# Reading a minibinder's interface with a polyketide cyclase

The target is a polyketide cyclase from Streptomyces: MARRLRPVGLDFTQIAPVCLVFAREVAAPPKTVFRALAEDVGGWSEWFGAVTSARPVEDGAGREVRLKGGTRFRETVVVAKPAEVYAYRVDETNAPGMSALLEEWRLTPAGTGTRVQWTFAADGPAVFRFVVNLGRAGLGRAFRDAVTSLDRRLAATRA

The starting design is a minibinder of 65 residues: PPSDDDLDEYYRNRGIEYFPPDDDGGSSSDDQAFAVYLFFQLLAAAASNDPEAVPRALRDYLRAL

The site has two neighbouring parts. The target's strand around Val21 to Arg24 offers backbone hydrogen bonds to an extended stretch of the binder. Beside it, the binder's second helix lies against the target's helical segment from Val127 to Arg152 and nearby residues such as Leu67 and Phe73. Every structure and verdict here comes from prediction, with no laboratory measurement behind it.

Each variant is built on the best design so far, the incumbent, and compared with it. Swapped residues always belong to the binder, and the partners they touch belong to the target.

## The second helix and its approach

What happens when Gly25 to Ala, Asp31 to Tyr, Leu43 to Phe and Leu65 to Phe are combined? Gly25 and Asp31 only graze the target's Arg144 and Arg141, respectively, while Leu43 rests on Phe128 and Val131, and Leu65 on Ala137. The variant underperforms in silico, and no reliable binding arrangement emerges. All four swaps add bulk, so crowding is plausible, but none can be singled out.

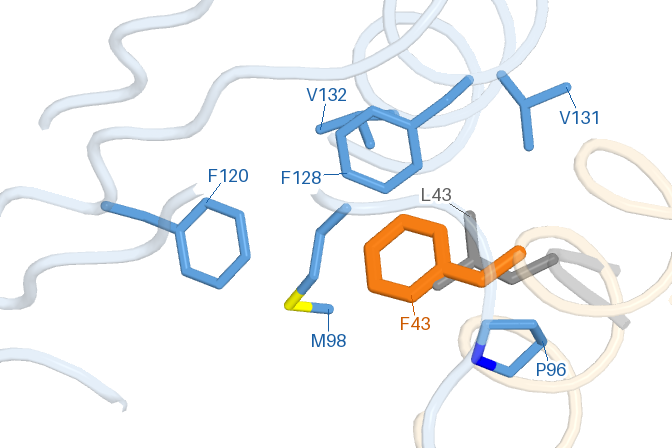
Leu43 to Phe near the target's Phe128, Val131 and Val132, with the old side chain gray, the new one orange and target residues blue. The close-ups each come from a single predicted structure, whose polar contacts are dashed; a bond that most other predictions lack is treated as absent in the text.

Ser27 lies against the target's Asp145 and hydrogen-bonds to it, so what does Ser27 to Gly do? The swap is predicted to be harmless, though no improvement. Gly27 holds no steady contact, and the binder's Gln32 also loses its bond to Asp145. These loop-side contacts apparently contribute little, and the starting design stays.

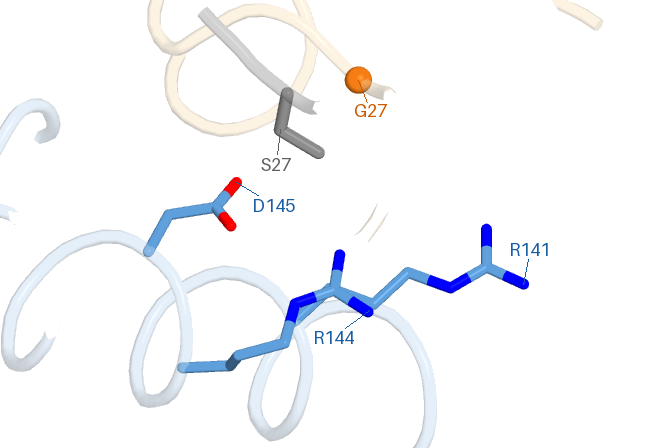
Ser27 to Gly beside the target's Arg141, Arg144 and Asp145.

Further along the helix, Ala47 touches the target's Pro96. Does Ala47 to Ser matter? Predicted affinity hardly moves, and the swap is set aside. Serine keeps the same contact, probably because it is nearly as small.

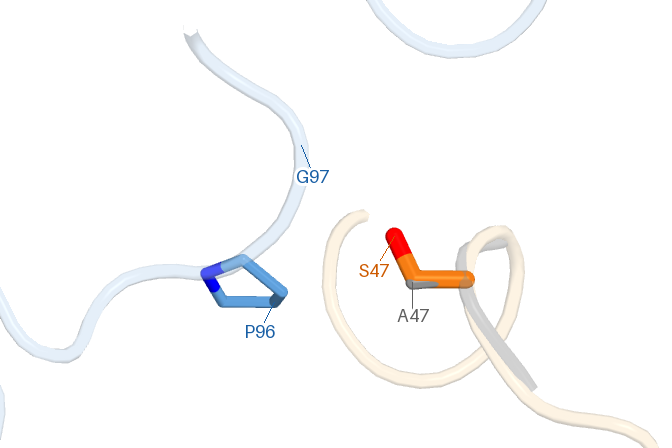
Ala47 to Ser next to the target's Pro96 and Gly97.

How does the binder fare with Asp24 to Pro, Ser27 to Gly, Ser29 to Lys and Ala35 to Ile? Asp24 brushes the target's Arg24, Arg144 and Arg152, Ser27 bonds to Asp145, Ser29 skims Gly49, and Ala35 sits on Gly138. Predicted affinity rises sharply, and all four swaps enter the new incumbent.

Lys29 now lies on Gly49 and bonds to the backbone of the target's Ser45. Gly27 bonds to Asp145 through its backbone, Ile35 covers Gly138, and Pro24 makes only glancing contact. Proline may stiffen the loop, while isoleucine may fill the space over a target residue with no side chain. Gly27 alone made no difference, but the credit cannot be divided further.

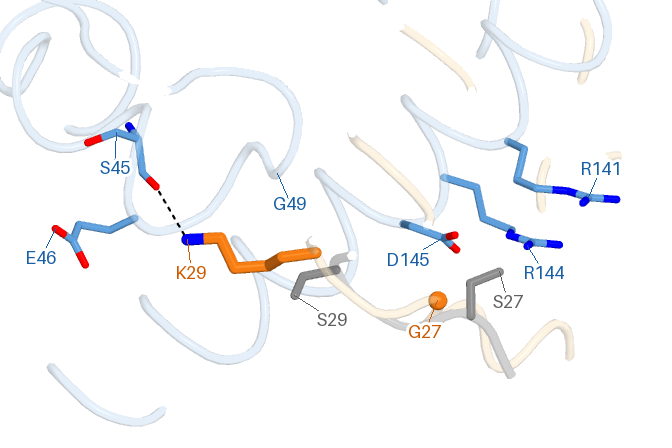
Ser29 to Lys and Ser27 to Gly, with the target's Ser45, Gly49 and Asp145.

## The strand edge and the helical face

Glu17 pairs its backbone with the target's Val21 and Ala23 and leans on Phe22. What comes of Glu17 to Pro? It is predicted to be very damaging. Pro17 keeps a bond to Val21 and touches Leu20, while the binder's Phe19 loses Arg24, Phe143 and Arg144. Proline has no backbone NH to donate, which likely disturbs the pairing and pulls the neighbouring ring out of place.

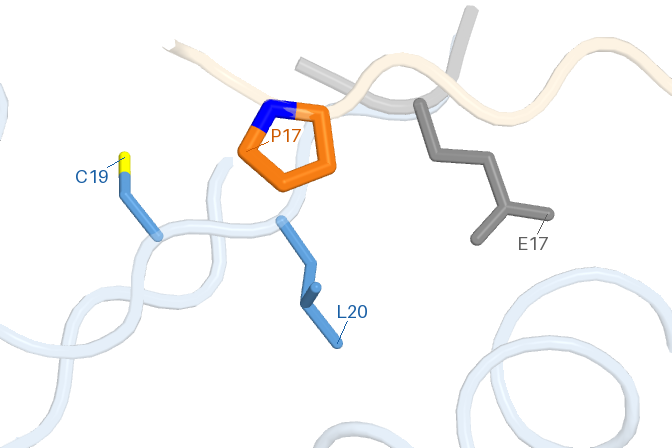
Glu17 to Pro near the target's Cys19 and Leu20, with the old binder laid onto the new pose.

In the loop, Gly27 bonds through its backbone to the target's Asp145. What about Gly27 to Asp? This is predicted to be tolerated without gain, so glycine stays. Asp27 forms a salt bridge with the target's Arg152 instead. Serine, glycine and aspartate all seem workable, perhaps because exposed polar contacts compete with water.

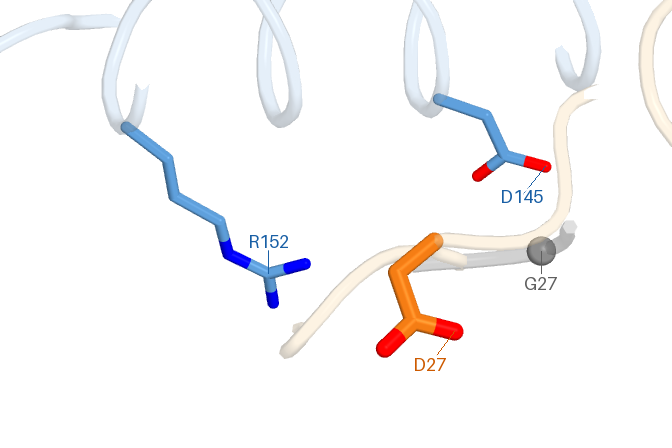
Gly27 to Asp with the target's Asp145 and Arg152.

What if Asp23 to Trp, Gln32 to His, Phe39 to Ser and Leu65 to Glu arrive together? Asp23 bonds to the target's Arg24 and forms a salt bridge with Arg144. Gln32 touches Gly49 and Asp145, Phe39 covers Val132, Gly135 and Leu139, and Leu65 meets Ala137 and Arg141. The set is expected to hurt badly, and the binder finds no dependable placement. Losing both a charge pair and a large hydrophobic contact could explain it, though their shares are unknown.

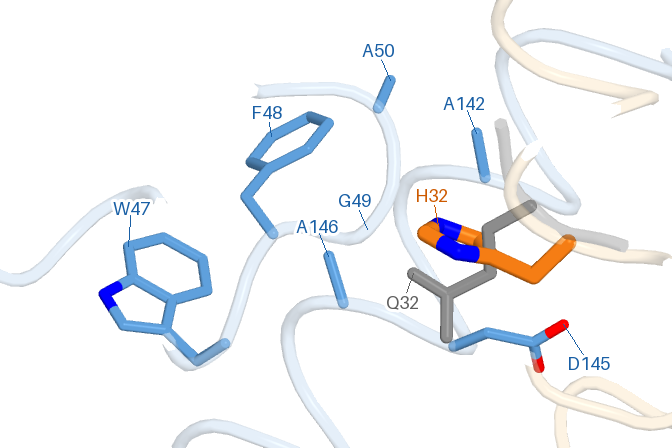
Gln32 to His near the target's Gly49, Ala50 and Asp145, with the variant laid onto the earlier design's pose.

Ile35 rests on the target's Gly138, close to Arg141. How does Ile35 to Glu compare? Predicted affinity falls steeply. Glu35 does form a salt bridge with Arg141, but the binder's Tyr61 loses its packing on Gly138 and Ala64 its bond to Arg141. A charge probably suits this close helix contact poorly, and the new bridge does not make up for it.

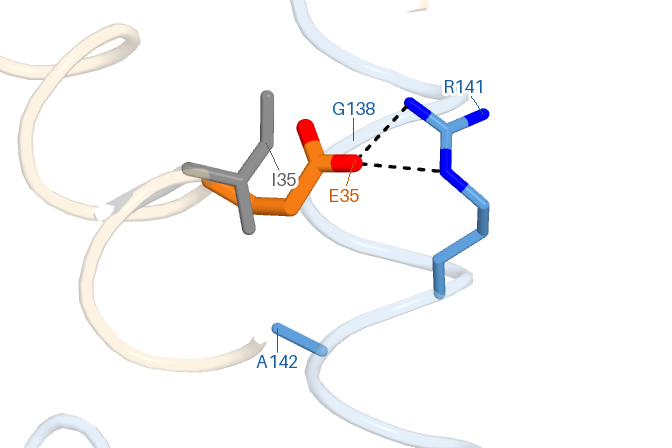
Ile35 to Glu with the target's Gly138, Arg141 and Ala142.

Phe19 bonds to the target's Ala23 and Arg24 through its backbone and nestles among Phe22, Arg24, Gly140, Phe143 and Arg144. What is the effect of Phe19 to Val? The variant underperforms by a wide margin in silico, with no trustworthy complex. Valine suits strands, but it likely cannot fill the space between the target's strand and helix as the ring does.

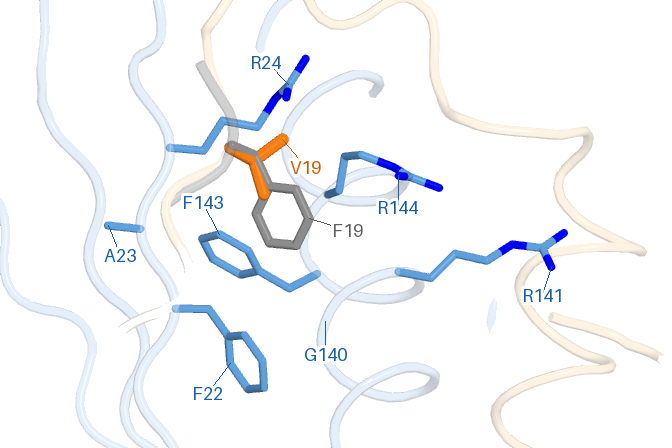
Phe19 to Val among the target's Phe22, Gly140, Phe143 and Arg144.

And what of Phe19 to Met, together with Ala33 to Ser, Leu43 to Phe and Ala47 to Lys? Phe19 holds the contacts just described, Ala33 touches the target's Lys68, Leu43 meets Phe128, and Ala47 grazes Pro96 and Gly97. The combination is predicted to be very harmful, again without a convincing pose. Loss of the ring is a reasonable suspect after the valine result, but this variant does not test methionine alone.

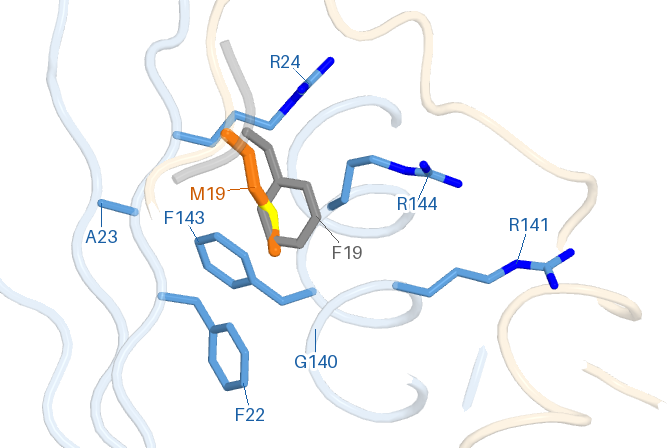
Phe19 to Met among the target's Phe22, Arg24, Phe143 and Arg144.

What does Leu43 to Tyr do by itself, at the binder's contact with the target's Phe128? It is expected to hurt. Tyr43 reaches further, adding Met98, Phe120 and Val132, but the binder's Phe40 loses Thr71 and picks up Met98. The larger ring may displace its neighbour or bury a hydroxyl unfavourably. Both variants carrying Phe43 also fell short, which fits a preference for leucine without proving it.

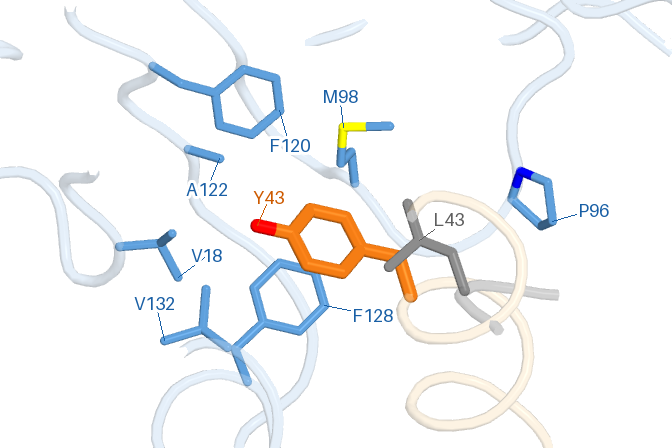
Leu43 to Tyr with the target's Met98, Phe120, Phe128 and Val132.

## The connecting loop and the packed side chains

Gly26 makes a backbone hydrogen bond to the target's Asp145. How does Gly26 to Asn fare? The variant performs about equally in silico and is not kept. Asn26 preserves the bond. The binder's Gln32 gains one to Ser149 while Gly27 and Ala64 lose theirs, an exchange that seems to even out.

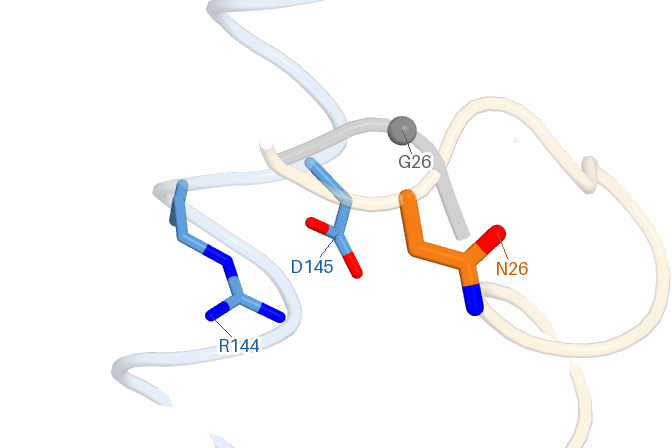
Gly26 to Asn beside the target's Arg144 and Asp145.

Pro21 makes only faint contact with the target's Glu25. What follows from Pro21 to Leu? The variant outperforms the incumbent in silico and replaces it. Leu21 settles against Phe22, Gly140 and Phe143 and makes backbone bonds to Ala23 and Arg24, much the job that Phe19 did before.

The strand appears to slide along its partner. The binder's Glu17 lets go of Phe22 and Ala23, while Pro2, Asp4 and Leu7 reach the target's Arg115. Leucine probably permits this by supplying both a hydrophobic side chain and the backbone NH that proline lacks.

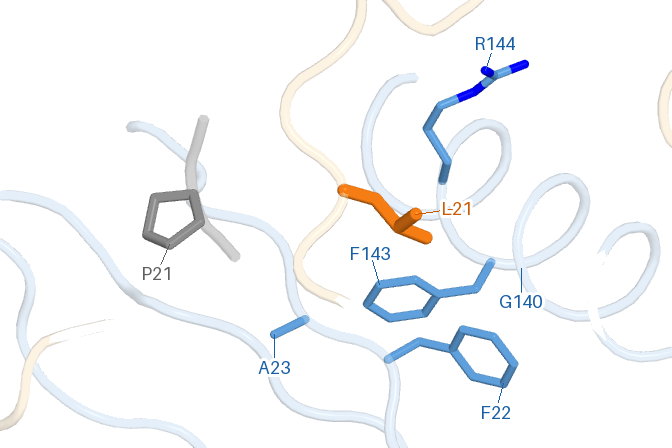
Pro21 to Leu with the target's Phe22, Ala23, Gly140 and Phe143, the old binder laid onto the new pose.

What results from Ile16 to Ala, Val36 to Ala, Phe40 to Leu and Leu42 to Phe? Ile16 touches the target's Cys19, Val36 touches Ala50, and Leu42 touches Val131, while Phe40 sits among Leu67, Thr71, Phe73 and Ala95. Predicted affinity falls heavily, and no credible pose remains. Three side chains shrink and one grows, suggesting that shape matters even when everything stays hydrophobic. No single swap can be blamed.

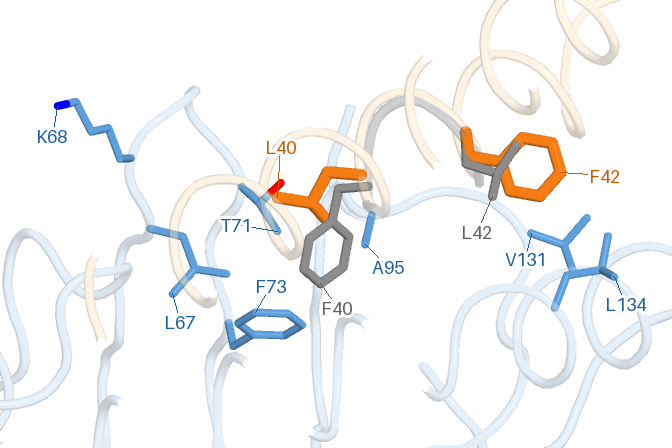
Phe40 to Leu and Leu42 to Phe near the target's Leu67, Phe73 and Val131, with the variant laid onto the earlier design's pose.

How about Leu7 to Ala, Gln32 to Met, Ile35 to Phe and Phe39 to Leu? Leu7 leans on the target's Arg115, and Gln32 bonds to the backbone of Gly49 and touches Asp145. Ile35 now just skims Gly138, and Phe39 covers Val132, Gly135 and Leu139. These swaps are predicted to be severely damaging, leaving the binder's position unresolved. Methionine cannot replace glutamine's side-chain bond, and moving the ring from position 39 to 35 may spoil the fit, but neither idea is tested separately.

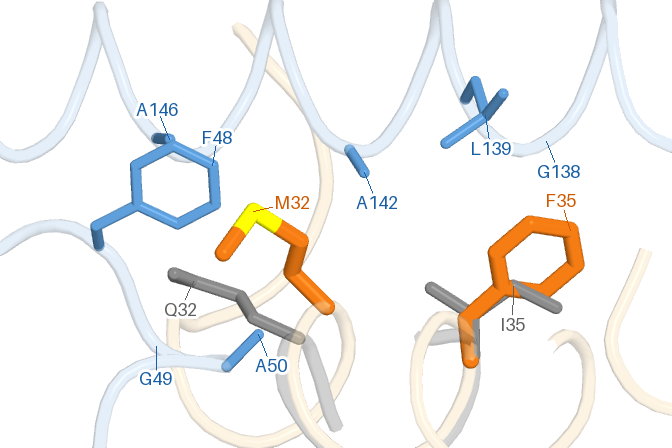
Gln32 to Met and Ile35 to Phe with the target's Gly49, Gly138 and Ala142.

## The loop and the flanking helices

Ser28 has no lasting contact with the target. Does Ser28 to Asn make a difference? It is predicted to be advantageous and joins the incumbent. Asn28 itself only brushes Asp145, so its own contacts do not explain the gain. Nearby, the binder's Asp23 gains a salt bridge and Gly25 a backbone bond to the target's Arg24. Gly26 trades Asp145 for Arg152, and Asp30 loses a bridge to Lys68. Asparagine may favour a different loop shape.

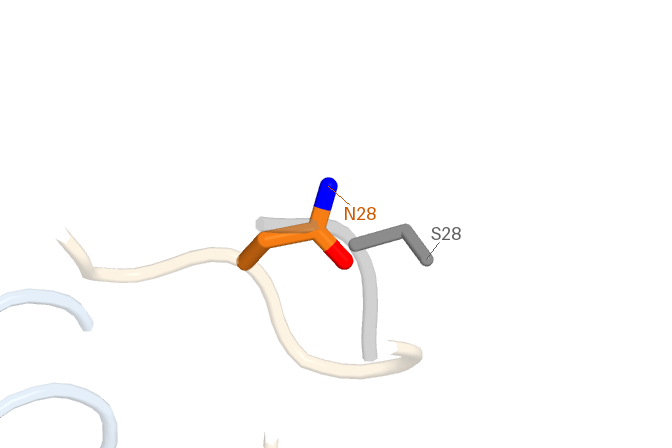
Ser28 to Asn, with no target residue close enough to be drawn.

With the backbone of Gly26 now bonded to the target's Arg152, what does Gly26 to Ser bring? It is predicted to be strongly harmful. Ser26 bonds to Asp145 instead, and the binder's Pro2, Asp4 and Leu7 all lose Arg115, although Tyr11 gains a bond to it. Asparagine was tolerated here earlier, so glycine is no absolute requirement. The rearranged loop may be less forgiving, or serine may simply suit it less well.

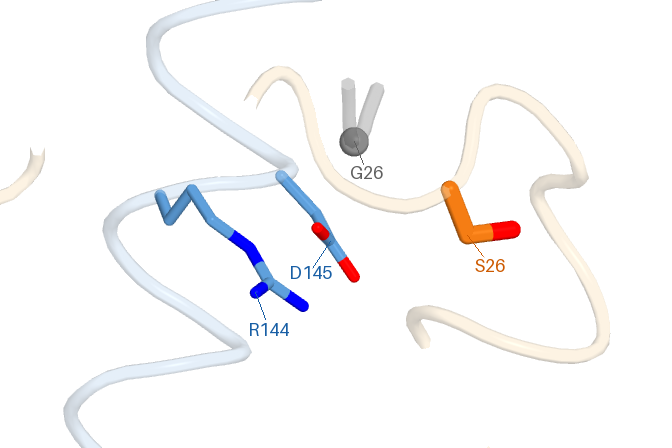
Gly26 to Ser beside the target's Arg144 and Asp145.

Near the binder's N-terminus, Pro2 bonds through its backbone to the target's Arg115. What does Pro2 to Met change? Predicted affinity holds level, and proline stays. Met2 makes the same bond, which presumably depends little on the side chain.

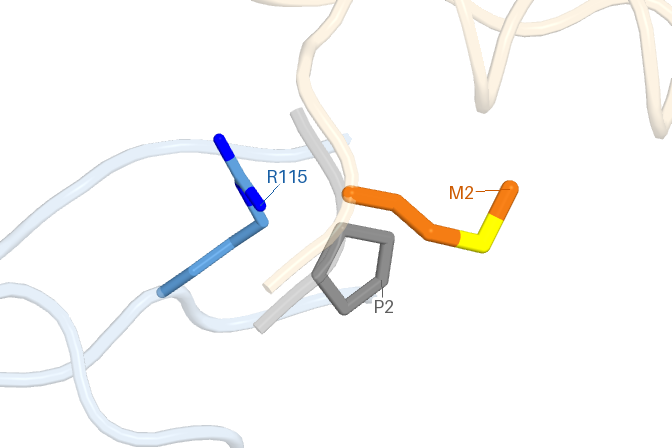
Pro2 to Met next to the target's Arg115.

What is the outcome of Leu21 to Ala, Phe40 to Tyr, Ala46 to Val and Tyr61 to Phe? Leu21 sits against the target's Phe22, Gly140 and Phe143, and Phe40 among Leu67, Thr71, Phe73 and Ala95. Ala46 touches Val131, and Tyr61 bonds to the backbone of Gly135 and Gly138. The set is expected to hurt greatly.

The pose shifts and Ala21 has no steady contact. Phe61, lacking a hydroxyl, keeps only its packing on Gly135. Tyr40 retains its neighbours and Val46 adds Val127. The losses at positions 21 and 61 look the likeliest causes, though neither is isolated.

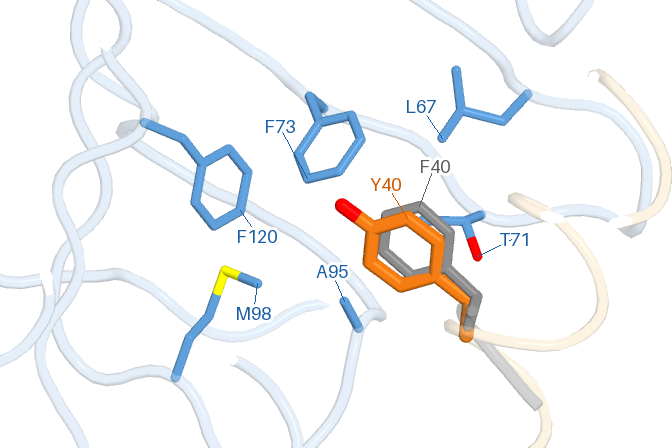
Phe40 to Tyr among the target's Leu67, Thr71, Phe73 and Ala95.

## What this target wants from a binder

The best design carries Pro21 to Leu, Asp24 to Pro, Ser27 to Gly, Ser28 to Asn, Ser29 to Lys and Ala35 to Ile. It far outperforms the start in silico, and its interface is predicted with confidence.

Its sequence is: PPSDDDLDEYYRNRGIEYFPLDDPGGGNKDDQAFIVYLFFQLLAAAASNDPEAVPRALRDYLRAL

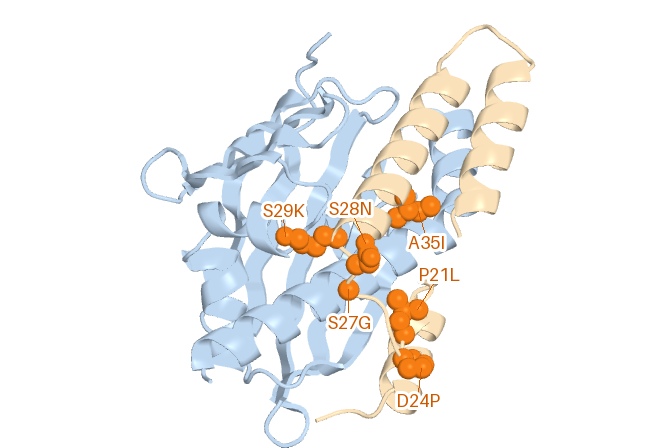
The whole final complex, with the target pale blue, the binder pale orange and the side chains that differ from the start as orange spheres.

The predictions favor a binder strand that pairs with the target's Val21 and Ala23, with backbone NH groups available at positions 17 and 21. They also favor a sizeable hydrophobic side chain against the target's Phe22, Gly140 and Phe143, supplied first by Phe19 and later by Leu21.

On the binder's second helix, the favored face has an uncharged, nonpolar Ile35 over the target's Gly138, aromatic Phe39 and Phe40, and Leu43 against Phe128. Gln32 and Tyr61 bond to the target's backbone, and Asp23 pairs with its Arg24 and Arg144. Support for Phe39, Phe40 and these three polar residues comes from contacts and grouped swaps, so it is less direct.

Binder positions 2, 27 and 47 accept the swaps tried, whereas Asn28 is predicted to be helpful and is best kept with Gly26. The predictions argue against proline at 17, valine at 19, glutamate at 35, tyrosine at 43 and serine at 26 beside Asn28. In these models, an added salt bridge or a longer reach is of little use when it unsettles the surrounding fit.